Mutating a nanobody against an S4 domain protein

The target is an RNA-binding S4 domain-containing protein from Alphaproteobacteria: MPETPTEGLRLDKWLWRARFFKTRGLAAKTAEKGFRLNGERSRKTHALVRPGDVLTFRQGAEVRVVRVRALGTRRGPAPEAATLFEDLDPPTAGAGR

The starting nanobody is: EVQLVESGGGLVQAGGSLRLSCAASGFTVSDRNFYWYRQAPGKEREWVAAILRGGSTLYADSVKGRFTISRDNSKNTVYLQMNSLKPEDTAVYYCNVPNLRSPNLLGDYWGQGTQVTVSS

Here is the predicted structure of the unmutated complex.
């Protein structure tokens, strides 16, 4: 770790911390298949994400679009993990899709 | 089949404005995230703006406050309004939609591009 911490966290660790994937390995494998950081297309699982960044990634059959709210400090329970992001394209808002 | 056709490019003096259009067919524009990219001569293609299907918009730092992305569902078209143009905005502009049937999000549909040239 650098002496002065970066404001970012590795993408695979953040996805795991936010509970989008059960393991960091699964998060990394999914990210290697492709994701977007804001609008930039990437496969770099170690890319740094920061609060305010928007991530587009595949989670199973779903494409998720989330804004990073916080990096967190650990993989906590689901209510804590839900505070780490804002869902910008929730699956439905009272209508099926 | 998904098709994207950009139009509206041209030659404009610095400080001027242009509106680019991306006409879509094979899907409904409100169902997809849309991206504008640009590529200047000798440079890599870079992201410019996005409109998400929920209506949220995102902009690269270099264009914030000058460019506005929007869509018109009745015309199945996405727009990029470019104001206060600079010579550095000179590029071919492309619209882009992710291919959701691709095994990864990097399998995309692209338009043919429209040239924007900003003279000083």
């Amino acid at each position: 770790m650098p002496e002065t911490p970066t404001e970012g966290l590795r993408l695979d660790k953040w996805l795991w911390r936010a509970r989008f994937f059960k393991t960091r390995g699964l998060a990394a494998k999914t990210a290697e298949k492709g994701f977007r950081l804001n609008g930039e297309r990437s496969r770099k699982t170690h890319a740094l994400v920061r609060p305010g960044d928007v991530l587009t990634f595949r989670q199973g059959a779903e494409v998720r679009v989330v804004r990073v709210r916080a990096l967190g400090t650990r993989r906590g329970p689901a209510p804590e993990a839900a505070t780490l992001f804002e869902d910008l394209d929730p699956p439905t808002a009272g209508a099926g899709r | 089949e998904v098709q994207l056709v950009e139009s509206g490019g041209g030659l404009v003096q610095a400080g001027g404005s242009l509106r680019l259009s991306c006409a879509a067919s094979g899907f409904t524009v409100s169902d997809r995230n849309f991206y504008w990219y640009r590529q200047a001569p000798g440079k890599e293609r870079e992201w410019v703006a996005a409109i998400l299907r929920g209506g949220s918009t995102l902009y690269a730092d270099s264009v914030k406050g000058r460019f506005t992305i929007s869509r018109d569902n009745s015309k199945n078209t996405v727009y990029l309004q470019m104001n206060s143009l600079k010579p550095e905005d000179t590029a071919v502009y492309y619209c882009n939609v992710p291919n959701l049937r691709s095994p990864n999000l990097l399998g995309d549909y692209w338009g043919q591009g429209t040239q924007v040239t900003v003279s000083s």

The site spans the target's strands and neighboring loops. It includes a basic patch (R36, R41, R43), an uncharged patch (T56, F57, V63, V65), and a stretch where L88 lies between acidic E86 and D89. The nanobody's CDR3 and framework cover the basic patch, CDR3 extends over the uncharged one, and CDR2 meets target L88 and D89. Numbering is sequential along each chain, not by antibody convention. All structures and binding effects here come from computation rather than experiment.

The first design carries N33I in CDR1, replacing an asparagine that only grazes target V65. Predicted binding is greatly improved, and this becomes the working design. I33 lightly touches target T56, V63, V65 and D89, while nanobody Y35 gains a hydrogen bond to target T56, and R53 gains one to the backbone of target V63. A nonpolar side chain probably suits the valines and helps its neighbors settle.

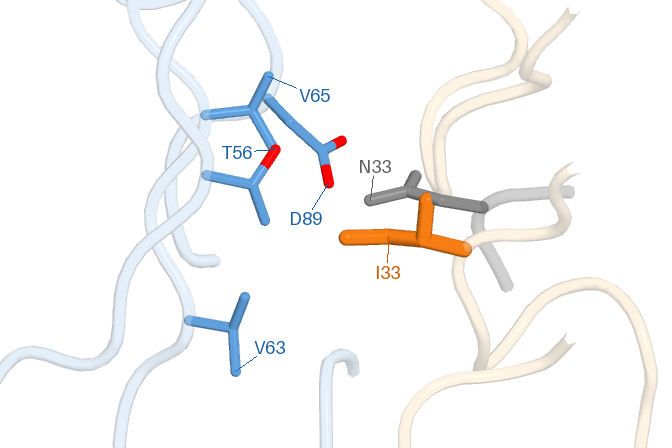
N33I near target T56, V63, V65 and D89, with the old side chain gray, the new one orange and target residues blue. Each close-up shows one of several predicted models, with close polar atoms joined by dashes; the text goes by what most predictions agree on, which may be fewer bonds.

Next come L52R, N104Y and L106K. In CDR2, L52 rests against target V65, L88 and D89; in CDR3, N104 meets target K33, and L106 lies against target G34, R41 and R43. The design ranks far worse. No reliable pose emerges, but burying charge at 52 and placing lysine among arginines are plausible costs.

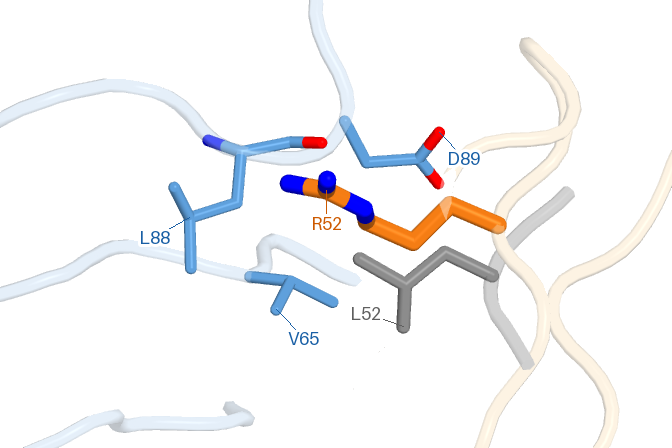
L52R with target V65, L88 and D89.

N99Q lengthens a CDR3 residue that brushes target R58. Predicted binding is essentially unchanged, and N99 stays. Glutamine makes the same marginal contact, so the extra length seems to offer nothing.

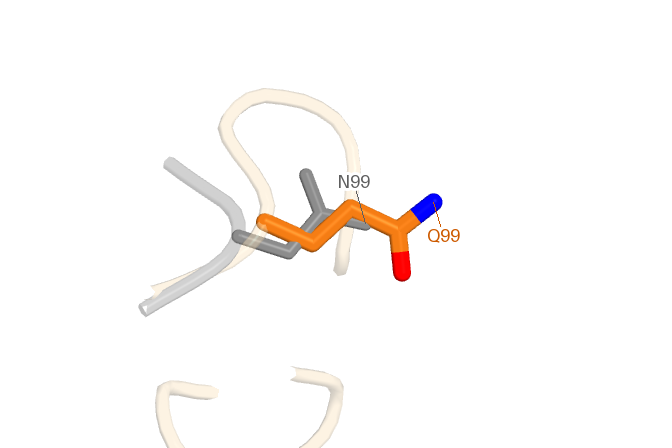
N99Q, with no target residue close enough to draw.

Y35D, S56L and N99Y alter all three CDRs. Y35 lies against target R36 and hydrogen-bonds to target T56, while S56 and N99 skim target L88 and R58, respectively. This is a much poorer predicted binder. Its pose is uncertain; losing the tyrosine's ring and hydroxyl is a reasonable suspect, though not an isolated one.

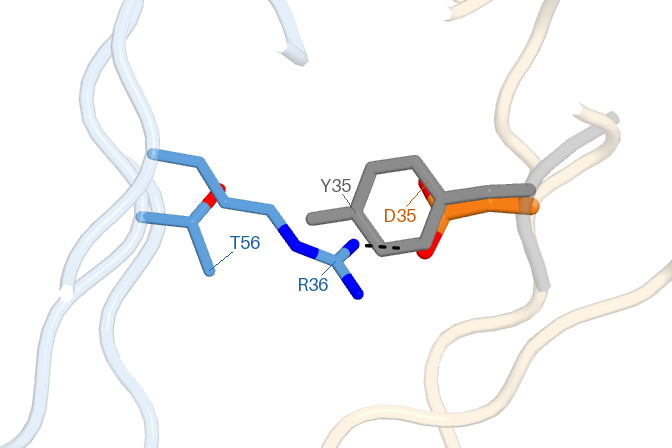
Y35D with target R36 and T56.

R53Y and L106Y replace the CDR2 arginine that forms a salt bridge with target D89 and the leucine beside target G34, R41 and R43. Predicted binding is sharply reduced. Without a dependable pose, a lost charge pair and crowding at 106 are only possible explanations.

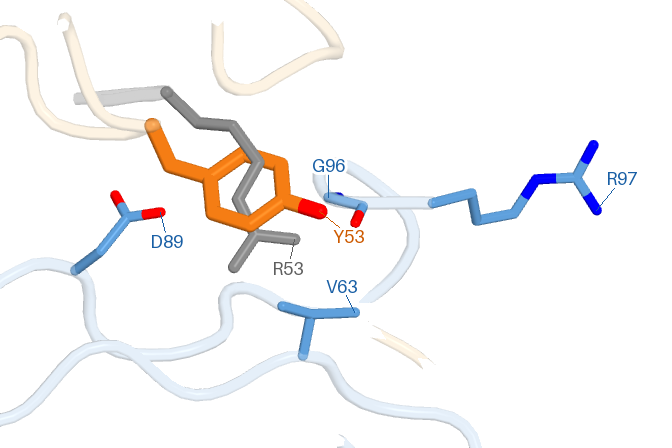
R53Y laid onto the earlier design's pose, with target V63, D89, G96 and R97.

Another design combines R32D, L52V and N104Y. R32 in CDR1 has no stable contact, L52 touches target V65, L88 and D89, and N104 touches target K33. It ranks far lower. V52 no longer reaches target L88, neither D32 nor Y104 engages the target, and nanobody L105 and L106 lose contacts. Both CDR2 and CDR3 appear to loosen.

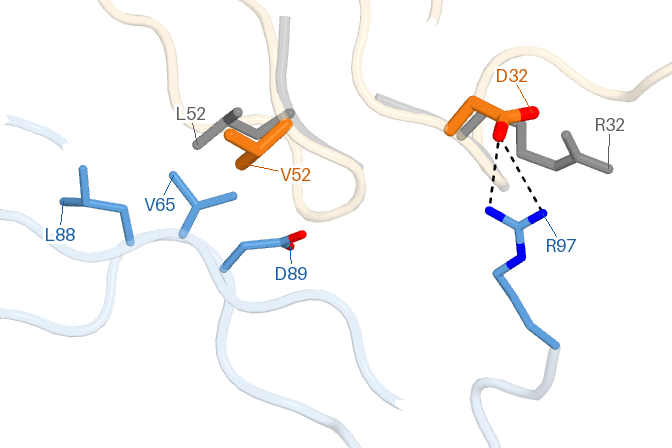
L52V and R32D with target V65, L88, D89 and R97.

G54Y, L100H and R101Y follow. The backbone of G54 in CDR2 hydrogen-bonds to target D89. In CDR3, L100 touches target V63 and bonds through its backbone to target R58, while R101 grazes target R58 and R97. The design ranks worse. Y54 meets target P90 but lacks the backbone bond, a possible cost; H100 preserves the leucine's contacts, and Y101 remains peripheral.

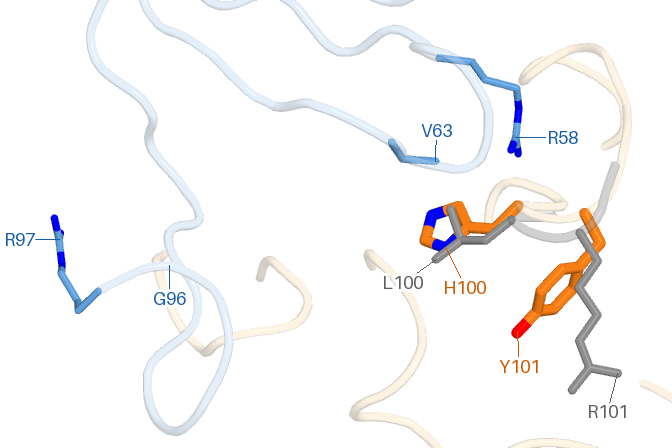
L100H and R101Y with target R58, V63, G96 and R97.

G54Y now appears alone, again replacing the glycine bonded to target D89. Predicted binding is greatly reduced. The tyrosine lies against target D89, P90 and T92 and hydrogen-bonds to the P90 backbone, but the original bond is gone. Fitting the ring may displace the loop, so added contacts need not mean a better fit.

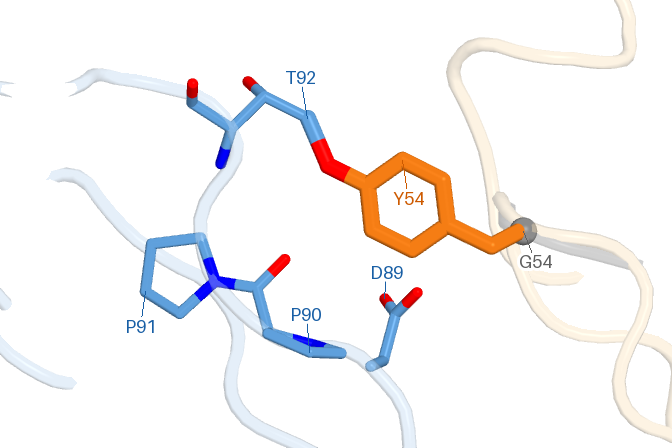
G54Y with target D89, P90, P91 and T92.

S56R in CDR2 and P98I in CDR3 replace residues that just reach target L88 and R36, respectively. The pair ranks better and joins N33I in the working design. R56 lies against target L88 and forms a salt bridge with target E86, despite the like charge of target R67 nearby. I98 fits against target R36 and V63, and L105 gains a backbone hydrogen bond with target K33. Either mutation may help by filling out a loose contact.

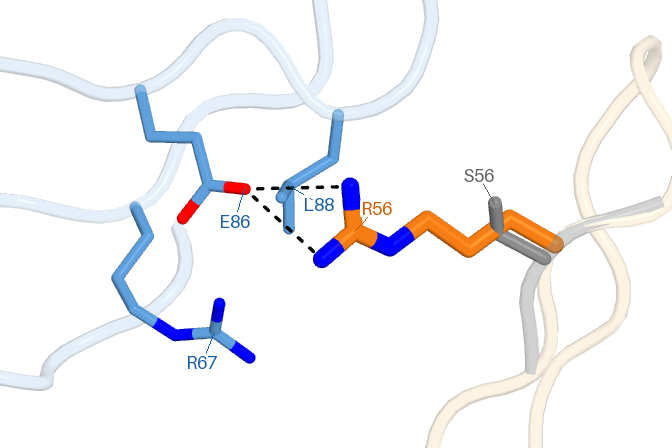
S56R with target R67, E86 and L88.

L100A, P103S and N104D all fall in CDR3, where L100 contacts target R58 and V63, P103 skims target K33 and R58, and N104 leans on target K33. The ranking hardly moves, and none is kept. A100 retains the backbone bond but loses target V63, S103 stays marginal, and D104 forms a salt bridge with target R43. Gain and loss may cancel.

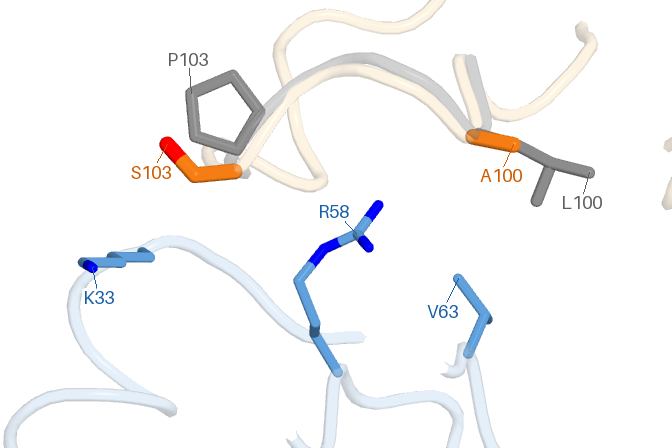
L100A and P103S with target K33, R58 and V63.

Y35I and S102E change the tyrosine contacting target R36 and T56 and a CDR3 serine whose backbone bonds to target R58. The result is a far poorer predicted binder. E102 keeps its bond, whereas I35 loses target T56 and scarcely reaches R36. This again suggests that the tyrosine matters.

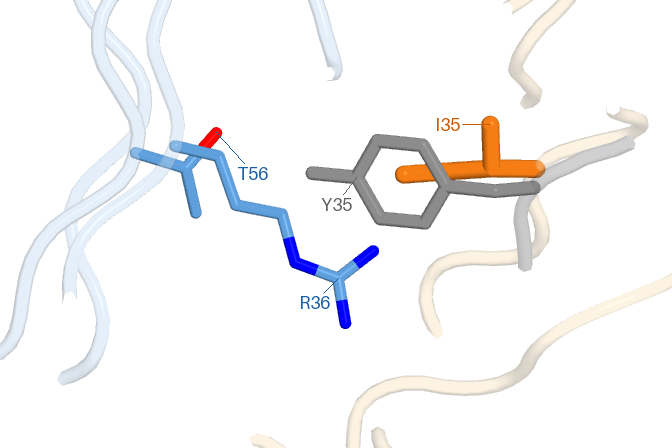
Y35I with target R36 and T56.

I98G and N99Q replace the isoleucine against target R36 and V63 and the asparagine near target R58. Predicted binding is much reduced. Q99 now reaches target V63, but G98 hardly touches target R36, and several neighboring hydrogen bonds disappear. Since N99Q was neutral earlier, removing the isoleucine side chain is the likelier cause.

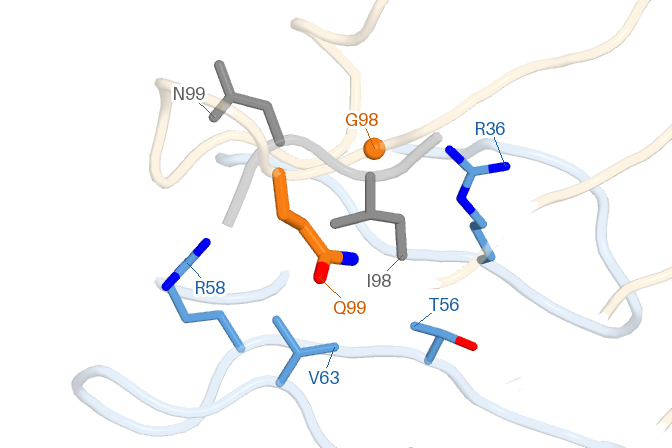
I98G and N99Q with target R36, T56, R58 and V63.

N104Q extends the amide resting on target K33. The design ranks lower. Q104 only brushes target K33, R43 and R58, and nanobody L105 loses its backbone bond with target K33. The longer side chain probably fits this part of the loop less well.

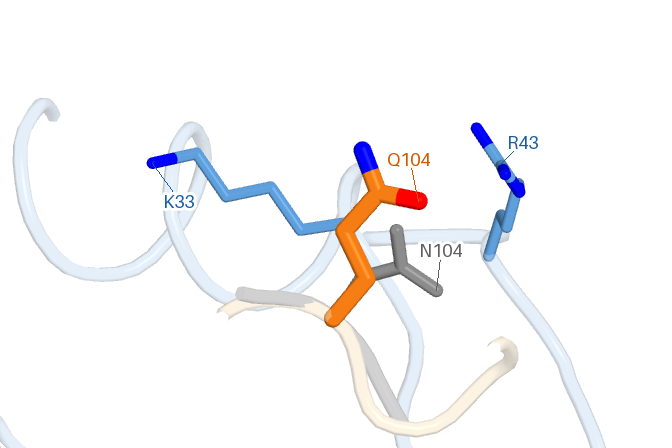
N104Q with target K33 and R43.

L58A shortens a CDR2 leucine that sits against target L88. It ranks far worse. Alanine makes no lasting contact, and new backbone hydrogen bonds elsewhere apparently cannot replace the hydrophobic packing between the leucines.

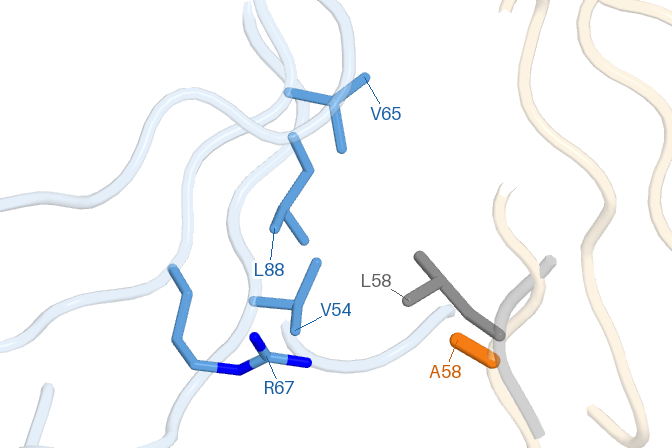
L58A with target V54, V65, R67 and L88.

N96D puts a charge on a CDR3 residue that hydrogen-bonds to target R36. Predicted binding is reduced. D96 forms a salt bridge with that arginine, but nanobody R45 now approaches target R41 and L105 loses its bond with target K33. Nanobody D108 already pairs with target R36, so another acid may not repay the cost of shedding water.

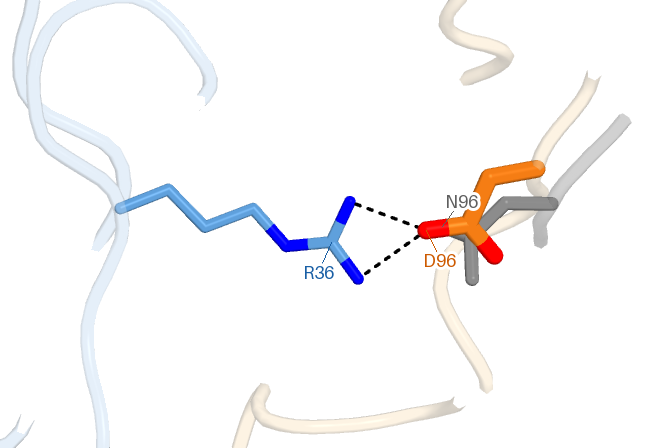
N96D with target R36.

I98W and N104D replace the isoleucine on target R36 and V63 and the asparagine on target K33. This design ranks much lower. D104 again pairs with target R43, while W98 spreads onto target T56, which loses its hydrogen bond with nanobody Y35. N104D was tolerated in an earlier combination, so crowding by tryptophan seems more likely.

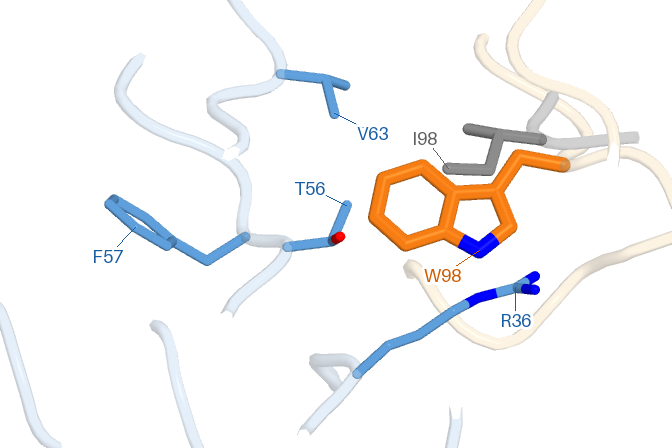
I98W with target R36, T56, F57 and V63.

G54N comes with L100A and N104D. In the working design, G54 now only grazes target D89, L100 contacts target R58 and V63, and N104 touches target K33. Predicted binding is improved, and all three are carried forward. N54 rests on target D89, bonds to it through its own backbone, and hydrogen-bonds to the backbone of target L88. A100 keeps its backbone bond, and D104 pairs with target R43. Those two mutations were neutral alongside P103S, which points to G54N without isolating it. A compact amide may fit where tyrosine does not.

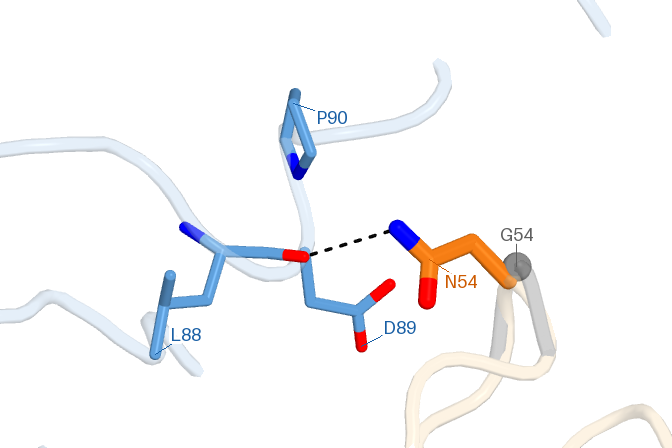
G54N with target L88, D89 and P90.

D31T and F34M alter CDR1 residues with no stable target contact. The design ranks about the same and is set aside. Neither replacement engages the target, which probably explains the indifference.

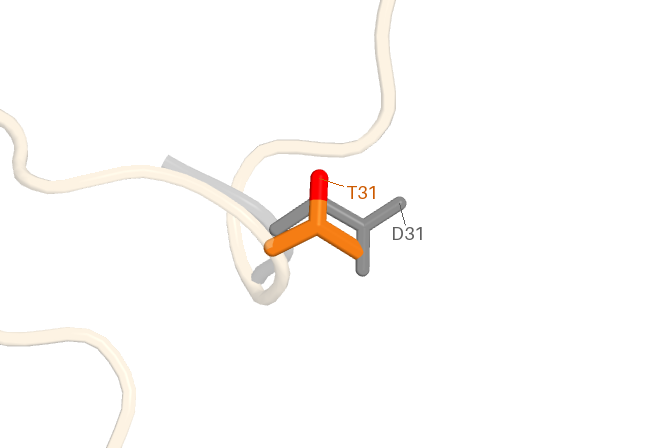
D31T, with no target residue close enough to draw.

D31T returns with R101E and P103S. D31 is off the interface, R101 skims target R58, and P103 skims target K33 and R58. Predicted binding is about unchanged, so the working design stands. T31 and E101 make no steady contact and S103 stays marginal, suggesting that these side chains contribute little.

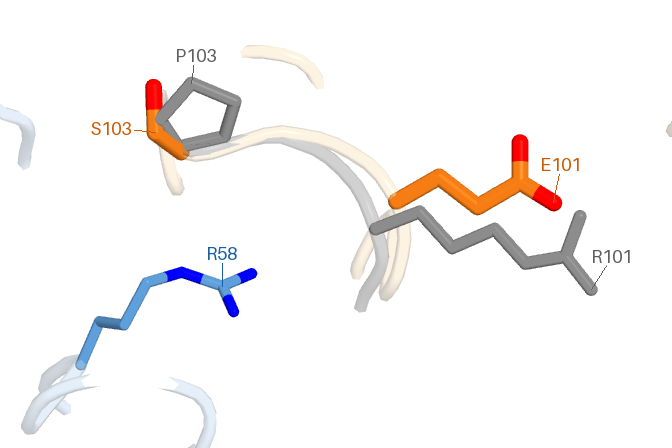
P103S and R101E with target R58.

The best design carries N33I, G54N, S56R, P98I, L100A and N104D, and ranks far above the start with a confidently predicted interface: EVQLVESGGGLVQAGGSLRLSCAASGFTVSDRIFYWYRQAPGKEREWVAAILRNGRTLYADSVKGRFTISRDNSKNTVYLQMNSLKPEDTAVYYCNVINARSPDLLGDYWGQGTQVTVSS

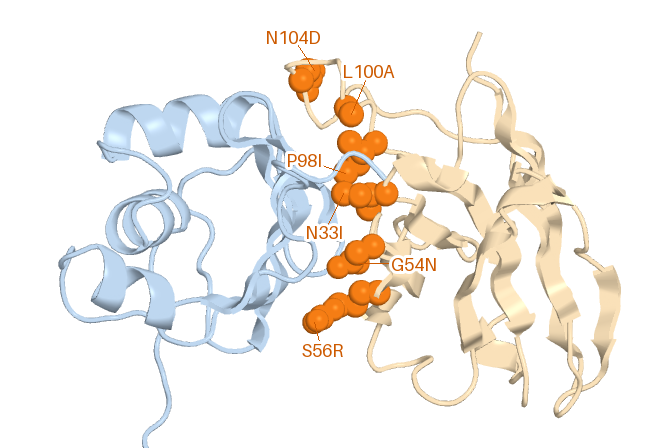
The final complex, with the target pale blue, the nanobody pale orange and side chains that differ from the start as orange spheres.

The predictions favor a binder that matches each patch in both chemistry and size. Around target V63, V65 and L88, they favor aliphatic side chains: I33 and L58, each supported by a single mutation, along with L52, I98 and the unvaried L105. At the acidic stretch, they favor binder R53 and R56 paired with target D89 and E86, with a compact hydrogen-bonding residue at 54. The basic patch is met by binder Y35, Y37, L106 and W110, neutral N96, and acidic D104 and D108.

On the binder, the predictions argue against tyrosine at 54, alanine at 58, aspartate at 96 and glutamine at 104. Combined mutations also caution against replacing Y35, L52, R53 or L106, and against making 98 very small or very large. Positions 31, 34, 101 and 103 appear more forgiving. A new contact seems most useful when it leaves the surrounding packing and hydrogen bonds intact.